# Heavy- and Light-Chain Mutations at a Charged, Histidine-Bearing Loop Surface

The target was a Rieske (2Fe-2S) protein from Pseudomonas, possibly a single domain of it, and the binder was an antibody Fv.

Target sequence: MNTAREVATDAPYIDVMAAADLPPGTQCVHVIGTRRVLLCHPQGQGIFAVSDMCPHARQPLSGGTMNGSSITCLKHGARFDLGNGQPLNGVCKKALQTFEIRIRDERIEVFLPVAP

Starting binder, heavy-chain and light-chain variable domains: VH: EVQLQESGPSLVKPSQTLSLTCSVTGDSVSSNDWSWIRKFPGNKLEYMGYINDDGFLDYHPSLKSRISITRDTSKNQYYLQLNSVTTEDTATYYCASHDEGVWGAGTTVTVSS VL: DIVLTQSPATLSVTPGDSVSLSCRASQSIGTVLHWYQQKSHESPRLLIKYASESASGIPSRFSGSGSGTDFTLSINSVETEDFGMYFCQQTLVSPDTFGGGTKLEIK

In silico complex, binder last:
């Protein structure tokens, strides 16, 4: 019975919202447990999931300007890659936390490992 | 729990440099964001600036030419320097954890001849 | 700089009364507004963060609401220990700014 291991490998994905409800150019914040997760759908890109907490300013990242696959924090202008979280300008040294996503049955699901 | 305690002179002469120390216990000064705030006579609060865990400095623009915030991880302290003080710098000075909203007890500094 | 205007400047109440304190921002700050209490001879104490989230250990009689430019701190059934100064703070846009405060005093 090896199918239980494959199901357990998929178990950490959390169903968040319909993909159609996050059109290109938009963002949406979801609170899942104690985490604030920001879903981003920049124009011409796929959907990304990141922490809603700017690691530089420690303030909400939501409402930040998206350009291509990047987001810029409102507080001090720190810019991050949405796909891998890497800082893209000299404002912040820390990476933005990112989460894996998938689309199943037209729903956005986010991989949220158990917090320590 | 994080605790903060300000120390430094209570009287500074005009044109001198005000130097204050914040001693931090219950957390490492290198792992958090630390701010200085002052309260003027009449209960007006002014954010002065902070230093983040990476050493990034955010200064109030009106103070930028004369403020310096630094830290010493070996002593678990961070510091305020305010150059060229005038009587308008008379205030109670607080250190605080920027994100947790935990403040020290404050230290009153009078700038007077 | 974002200006935060608190009203009223002074609020005189009897213990047991319920009250609301106002903080108005000069431009939208979303929900990035925090409330502090400062009693005589004490450090400021964080009550509410992000407009409506209670800080750790804060009694449930304190609650916050609002978004954009208009924010309210509510105290249901004021207790004698609640008298003192209340400040709002925004941290969305640098520099951080504080309101002028509301003094809550016994009638």
């Amino acid at each position: 019975m090896n199918t239980a291991r494959e199901v357990a490998t998929d178990a950490p994905y959390i169903d968040v919202m319909a993909a159609a409800d996050l059109p290109p150019g938009t963002q949406c914040v979801h609170v899942i447990g104690t985490r604030r997760v920001l879903l981003c759908h920049p124009q011409g890109q796929g959907i990304f999931a990141v922490s809603d907490m700017c690691p530089h300013a420690r303030q909400p990242l939501s409402g930040g300007t998206m350009n291509g696959s990047s987001i810029t924090c409102l507080k001090h202008g720190a810019r991050f890659d949405l796909g891998n979280g890497q800082p893209l300008n000299g404002v912040c040294k820390k990476a933005l936390q990112t989460f894996e996503i998938r689309i199943r049955d037209e729903r956005i699901e986010v991989f949220l490992p158990v917090a320590p | 729990e994080v605790q903060l305690q300000e120390s430094g002179p209570s009287l500074v002469k005009p044109s001198q440099t005000l130097s204050l120390t914040c001693s931090v216990t219950g957390d490492s000064v290198s792992s958090n964001d630390w701010s200085w705030i002052r309260k003027f006579p009449g209960n007006k609060l002014e954010y002065m600036g902070y230093i983040n865990d990476d050493g990034f400095l955010d200064y109030h623009p009106s103070l930028k030419s004369r403020i310096s915030i630094t830290r010493d991880t070996s002593k678990n302290q961070y510091y305020l320097q305010l150059n060229s003080v005038t009587t308008e710098d008379t205030a109670t000075y607080y250190c605080a954890s920027h994100d947790e909203g935990v403040w020290g007890a404050g230290t009153t500094v009078t700038v007077s001849s | 700089d974002i200006v935060l205007t608190q009203s009223p400047a002074t609020l005189s109440v009897t213990p047991g009364d319920s009250v609301s304190l106002s903080c108005r921002a000069s431009q939208s700050i979303g929900t990035v507004l925090h409330w502090y209490q400062q009693k005589s001879h004490e450090s400021p104490r964080l009550l509410i963060k992000y407009a409506s989230e209670s800080a750790s250990g804060i009694p449930s009689r304190f609650s916050g609401s609002g978004s954009g430019t208009d924010f309210t701190l509510s105290i249901n059934s004021v207790e004698t220990e609640d008298f003192g100064m209340y400040f709002c703070q925004q941290t969305l846009v640098s520099p951080d700014t504080f309101g002028g405060g509301t003094k809550l005093e016994i009638k």

Residues are numbered sequentially along each chain, not by an antibody scheme. Rieske proteins carry an iron-sulfur cluster and serve in electron transfer.

The binding site was formed by three target loop segments: H56 to P60, L74 to H76, and V91 to K94. It combined positive charge (R58, K75, K93, K94), two histidines (H56, H76) and a small nonpolar patch (P60, L74). In the starting model, heavy-chain D33, D53 and D99 formed salt bridges with R58, D53 also reaching K94, while light-chain D96 paired with K75. Light-chain V32 and Y50 lay against P60.

All structures and binding effects described here were computed, and none has been tested by experiment. Each variant was compared with the running best, which was replaced only when a variant was predicted to bind better.

## 1. Heavy-chain F56L

F56, in CDR-H2, rested its ring against target H56 and H76. The mutation put a branched aliphatic side chain in place of the aromatic one.

Computationally, the binder carrying F56L bound unfavorably compared with the running best, which stayed unchanged. The model did not place L56 reliably, so its new contacts are unknown. Leucine is nonpolar but has no ring, and that loss beside two histidines may account for the result.

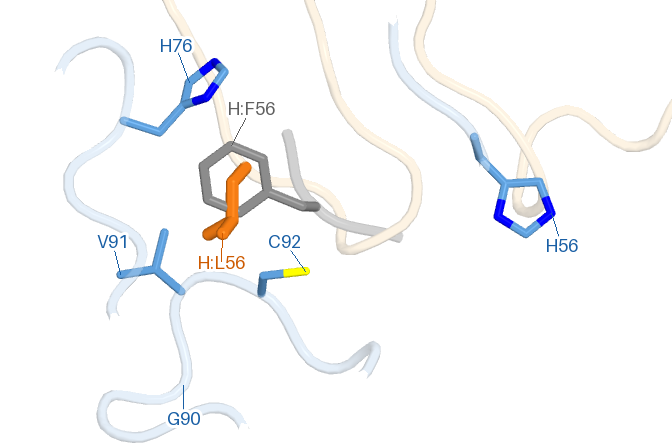
Heavy-chain F56L near target H56, H76 and C92, with the old side chain in gray, the new one in orange and the target's residues in blue. Only one of the repeated predictions is pictured each time, with dashes for its possible hydrogen bonds; the text follows the consensus of the predictions, so the two can differ.

## 2. Heavy-chain F56W + light-chain Y50F + light-chain T91I

F56 again faced target H56 and H76. Light-chain Y50, in CDR-L2, hydrogen-bonded to the backbone of R58 and lay against P60. Light-chain T91, in CDR-L3, hydrogen-bonded to Q59, and its own backbone did so to K75.

Engineered into the running best together, the three mutations were predicted to loosen binding to the target, and none was kept. No new side chain was positioned with confidence. Y50F and T91I each removed a hydroxyl group, so lost polar contacts are a plausible cause, but the three effects cannot be separated.

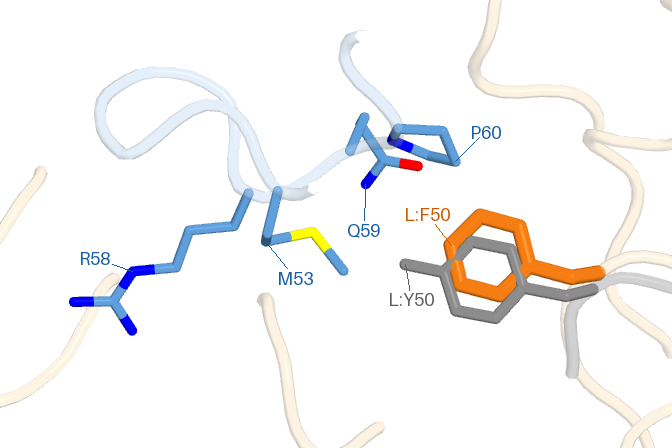
Light-chain Y50F laid onto the earlier design's pose, near target R58, Q59 and P60.

## 3. Heavy-chain Y50W

Heavy-chain Y50, in CDR-H2, packed against target H76. Tryptophan kept the aromatic character but brought a larger ring system.

The Y50W variant looked, by prediction, like a worse binder than the running best, and Y50 was retained. The contacts of W50 could not be resolved. The extra bulk may have fitted poorly beside H76.

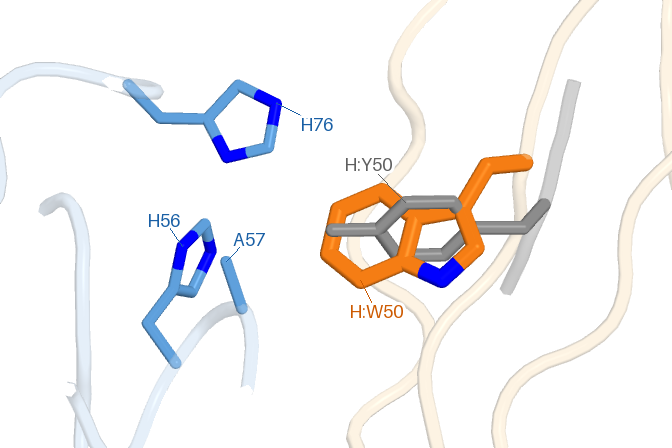
Heavy-chain Y50W near target H56, A57 and H76.

## 4. Heavy-chain N52S + heavy-chain D58E

Both positions lie in CDR-H2. N52 made only marginal contact with target H56, whereas D58 hydrogen-bonded to H76 and packed against it. Serine is shorter than asparagine; glutamate keeps aspartate's charge on a longer side chain.

Swapping in N52S + D58E was expected to leave a weaker binder of the target, so neither mutation was carried forward. Neither new residue had a dependable modeled position. The added length of E58 may have disturbed the contact with H76, though the share owed to N52S is unknown.

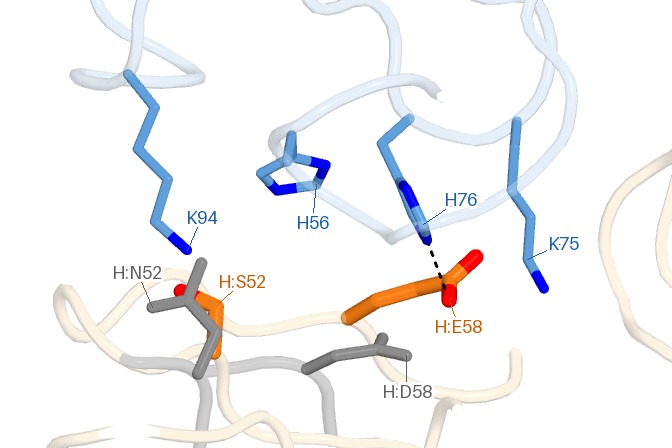
Heavy-chain D58E and N52S near target H56, K75, H76 and K94.

## 5. Light-chain Y50D

Light-chain Y50 still hydrogen-bonded to the backbone of target R58 and covered P60. Aspartate replaced its ring with a small, negatively charged group.

The Y50D variant's affinity probably sank below the running best, according to the prediction, and the tyrosine remained. D50 had no trustworthy placement. Aspartate cannot supply an aromatic surface for P60, and a negative charge near R58 apparently did not make up for that.

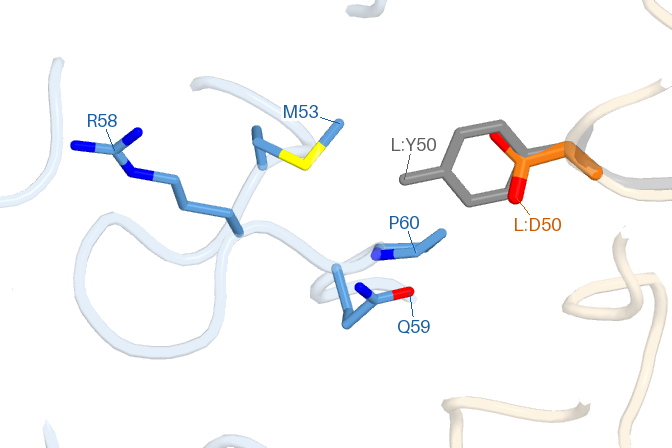
Light-chain Y50D laid onto the earlier design's pose, near target R58, Q59 and P60.

## 6. Heavy-chain D54E

D54, in CDR-H2, sat at the margin of the interface, with slight contact to target K93 and K94. Glutamate kept the negative charge and lengthened the side chain.

Computationally, the binder carrying D54E bound favorably compared with the running best and took its place. E54 now packed against K93 and K94 and hydrogen-bonded to the backbone of K93. The longer acidic side chain probably reached this positively charged segment better.

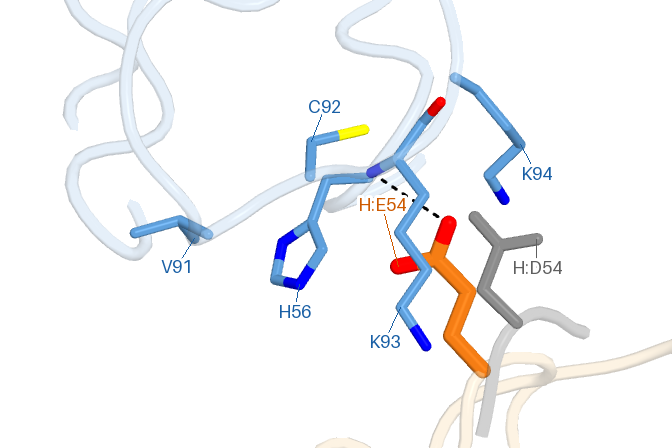
Heavy-chain D54E near target C92, K93 and K94.

## 7. Heavy-chain S31G + light-chain T91Y

S31, in CDR-H1, hydrogen-bonded through its backbone to target R58. Light-chain T91 retained its hydrogen bond to Q59 and its backbone hydrogen bond to K75. Here one residue lost its side chain and the other gained a large aromatic one.

Engineered into the running best, the pair was predicted to loosen binding to the target greatly, and both mutations were dropped. Neither replacement could be located reliably. Tyrosine is much larger than threonine and may have crowded the area around Q59 and K75, but S31G could also have contributed.

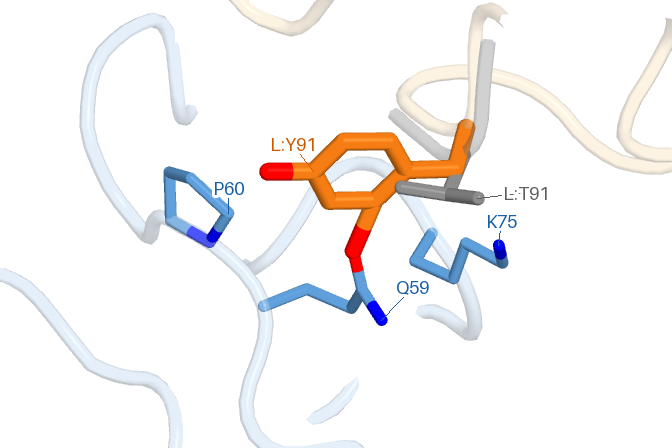
Light-chain T91Y near target Q59, P60 and K75.

## 8. Light-chain L92I + light-chain V93F

These neighbors sit in CDR-L3. L92 packed against target L74, while V93 had only glancing contact with K75. The mutations reshaped one aliphatic side chain and exchanged the other for an aromatic ring.

The L92I + V93F variant looked, by prediction, like a far better binder than the running best, and both mutations were carried forward. I92 contacted P60 as well as L74, and F93 also settled against L74. Greater nonpolar contact is the likely reason, although the two contributions were not separated.

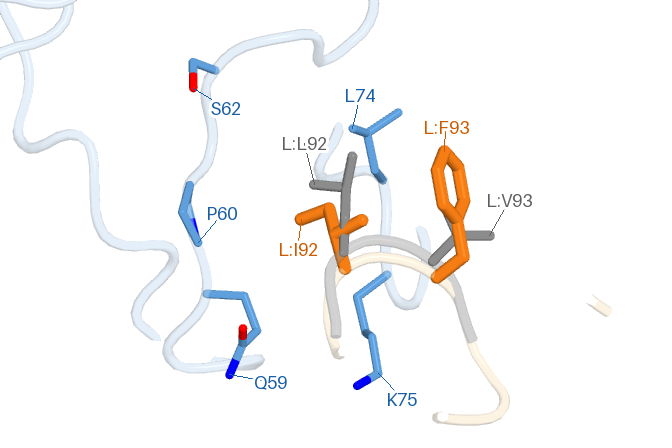
Light-chain L92I and V93F near target P60, L74 and K75.

## 9. Heavy-chain S31G + heavy-chain Y50F

S31 still offered its backbone hydrogen bond to target R58, and heavy-chain Y50 still packed against H76. Phenylalanine differs from tyrosine only by lacking the hydroxyl group.

Swapping in S31G + Y50F was expected to leave a much weaker binder of the target, so the running best stood. Neither G31 nor F50 was modeled with confidence. The known contacts do not explain so large a loss: Y50 had shown no hydrogen bond, and the two mutations were not tried apart.

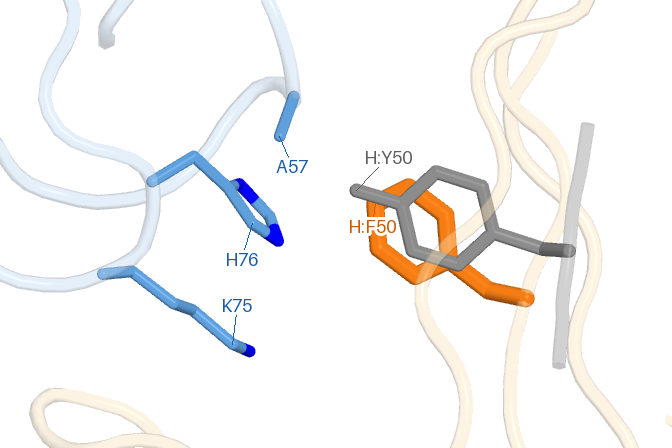
Heavy-chain Y50F near target A57, K75 and H76.

## 10. Light-chain I92F

I92, introduced with F93, touched both target P60 and L74. This mutation replaced it with a larger, aromatic side chain.

The I92F variant's affinity probably sank far below the running best, by the same modeling, and I92 was kept. The new ring had no reliable position. As this was the only change, the predicted loss belongs to it; phenylalanine may be too bulky for the space beside P60 and L74.

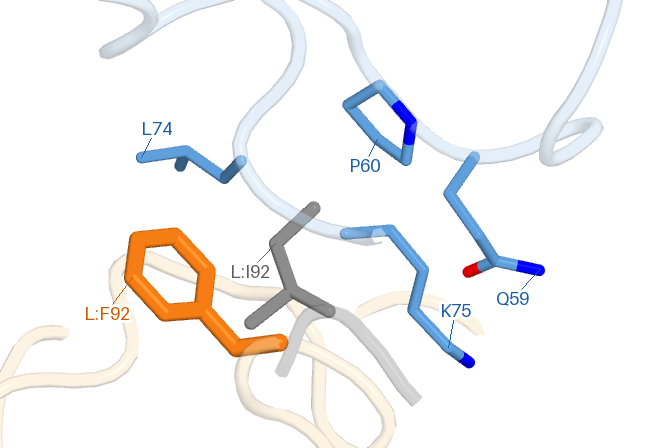
Light-chain I92F laid onto the earlier design's pose, near target Q59, P60, L74 and K75.

## 11. Heavy-chain N52H + heavy-chain E54H + light-chain F93P

N52 remained only marginally in contact with target H56. E54 hydrogen-bonded to the backbone of K93 and K94 and packed against both residues, while light-chain F93 covered L74. The mutations introduced two histidines and a proline.

Computationally, the binder carrying N52H + E54H + F93P bound far less favorably than the running best, and all three mutations were rejected. The new contacts could not be determined. E54H removed a negative charge facing two lysines and F93P removed an aromatic ring, so either may have contributed.

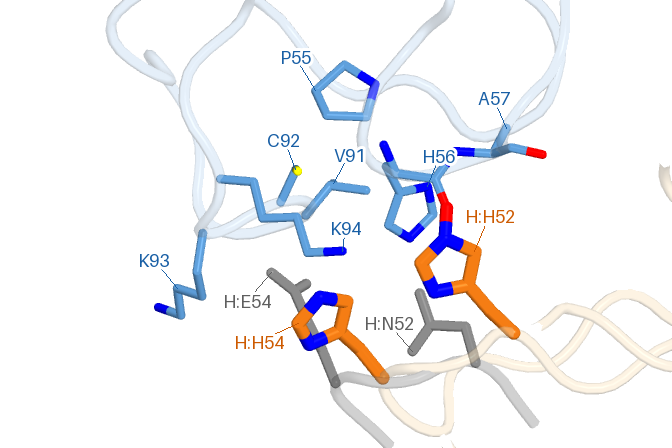
Heavy-chain E54H and N52H near target H56, C92, K93 and K94.

## 12. Heavy-chain N32G

N32, in CDR-H1, made slight contact with target R58. Glycine removed its side chain altogether.

Engineered into the running best, the N32G mutation was predicted to preserve binding at about the same level, and it was not adopted. G32 still lay at the edge of R58. Elsewhere, heavy-chain N52 gained a hydrogen bond to the backbone of H56, while D99 lost one to Q59. The small effect fits a side chain that had contributed little contact.

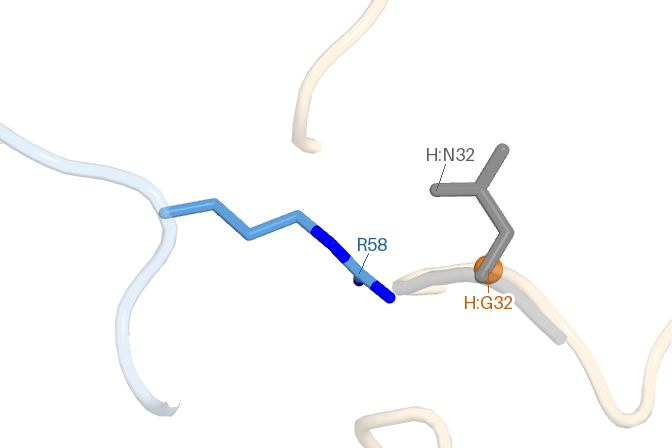
Heavy-chain N32G near target R58.

## 13. Heavy-chain Y50L + light-chain T91L

Heavy-chain Y50 packed against target H76, and light-chain T91 held Q59 by a hydrogen bond and K75 through its backbone. Leucine replaced both.

The Y50L + T91L variant looked, by prediction, like a far worse binder than the running best, which did not change. Neither leucine had a credible modeled placement. Leucine's side chain cannot hydrogen-bond to Q59, a likely part of the loss, but the loss of the heavy-chain ring came at the same time.

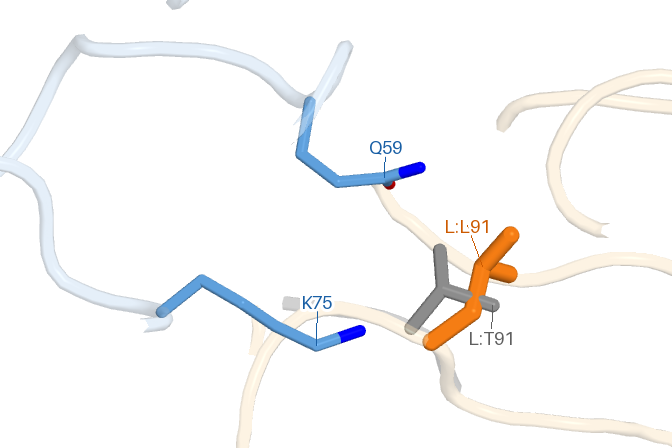
Light-chain T91L laid onto the earlier design's pose, near target Q59 and K75.

## 14. Heavy-chain F56Y + heavy-chain D99V + light-chain T91Q

F56 packed against target H56 and H76. D99, in CDR-H3, formed a salt bridge with R58, packed against it and hydrogen-bonded to Q59. Light-chain T91 hydrogen-bonded to Q59 and, through its backbone, to K75.

Swapping in F56Y + D99V + T91Q was expected to leave a stronger binder of the target, and all three mutations joined the running best. Y56 kept both histidine contacts, and Q91 kept both hydrogen bonds. V99 still packed against R58 but lost the polar links. Elsewhere, N52 hydrogen-bonded to H56, and E54 formed a salt bridge with K94. These gains may have offset what D99 gave up, but the gain cannot be assigned to any one mutation.

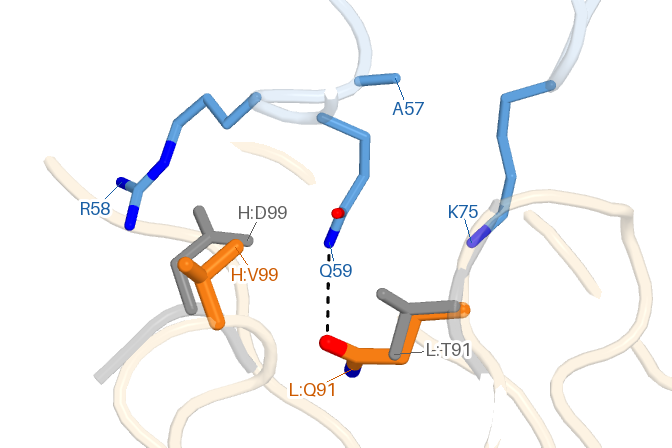
Heavy-chain D99V and light-chain T91Q near target A57, R58, Q59 and K75.

## 15. Heavy-chain S31A + heavy-chain Y50I + light-chain Q91R

S31 now made only slight contact with target R58. Heavy-chain Y50 remained against H76, and light-chain Q91 hydrogen-bonded to Q59 and, through its backbone, to K75.

The S31A + Y50I + Q91R variant's affinity probably sank far below the running best, as modeled, and none of its mutations was retained. No replacement was placed dependably. Q91R brought a positive charge close to K75, where repulsion is plausible, but the other two mutations may also have weakened binding.

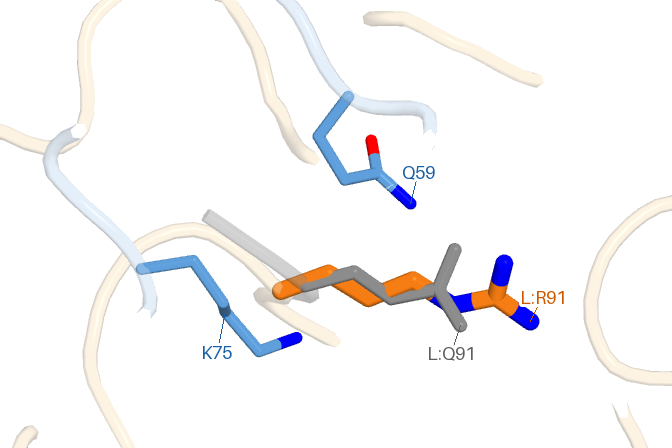
Light-chain Q91R laid onto the earlier design's pose, near target Q59 and K75.

## The final design

The overall best was the variant carrying heavy-chain D54E, F56Y and D99V with light-chain T91Q, L92I and V93F. It was predicted to bind far better than the starting design, with moderate confidence in its modeled interface.

Final binder sequence: VH: EVQLQESGPSLVKPSQTLSLTCSVTGDSVSSNDWSWIRKFPGNKLEYMGYINDEGYLDYHPSLKSRISITRDTSKNQYYLQLNSVTTEDTATYYCASHVEGVWGAGTTVTVSS VL: DIVLTQSPATLSVTPGDSVSLSCRASQSIGTVLHWYQQKSHESPRLLIKYASESASGIPSRFSGSGSGTDFTLSINSVETEDFGMYFCQQQIFSPDTFGGGTKLEIK

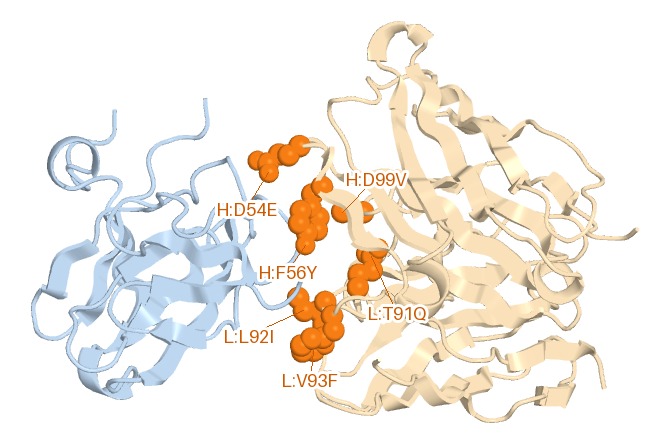
The whole final complex, with the target in pale blue, the binder in pale orange and the side chains that differ from the start as orange spheres.

## What this target wants from a binder

The predictions favor acidic heavy-chain side chains toward the target's basic residues. At position 54, glutamate was preferred to aspartate, and losing its charge coincided with a large predicted loss in a combined variant. D33 and D53, which face R58 and K94 in the final model, were never varied; nor was light-chain D96, which pairs with K75. An acid at position 99 appears dispensable, since valine was tolerated there in a favorable combination.

Beside H56 and H76, the predictions favor an aromatic residue at heavy-chain 56, with phenylalanine or tyrosine preferable to leucine; tryptophan fared poorly only in company. Heavy-chain Y50 is best left alone: tryptophan was unfavorable by itself, and phenylalanine, leucine and isoleucine appeared only in losing combinations. D58 also merits keeping, though its test included a second mutation.

On the light chain, Y50 suits R58 and P60, and aspartate there was unfavorable. Position 91 seems to want a modest polar side chain, threonine or glutamine, rather than a nonpolar, bulky aromatic or positively charged one, though every test there was combined. Isoleucine at 92 and phenylalanine at 93 suit the nonpolar patch at P60 and L74, but phenylalanine at 92 should be avoided.

Changes at heavy-chain 31 or 52 call for caution, because they occurred only within losing combinations. Position 32 seems more forgiving.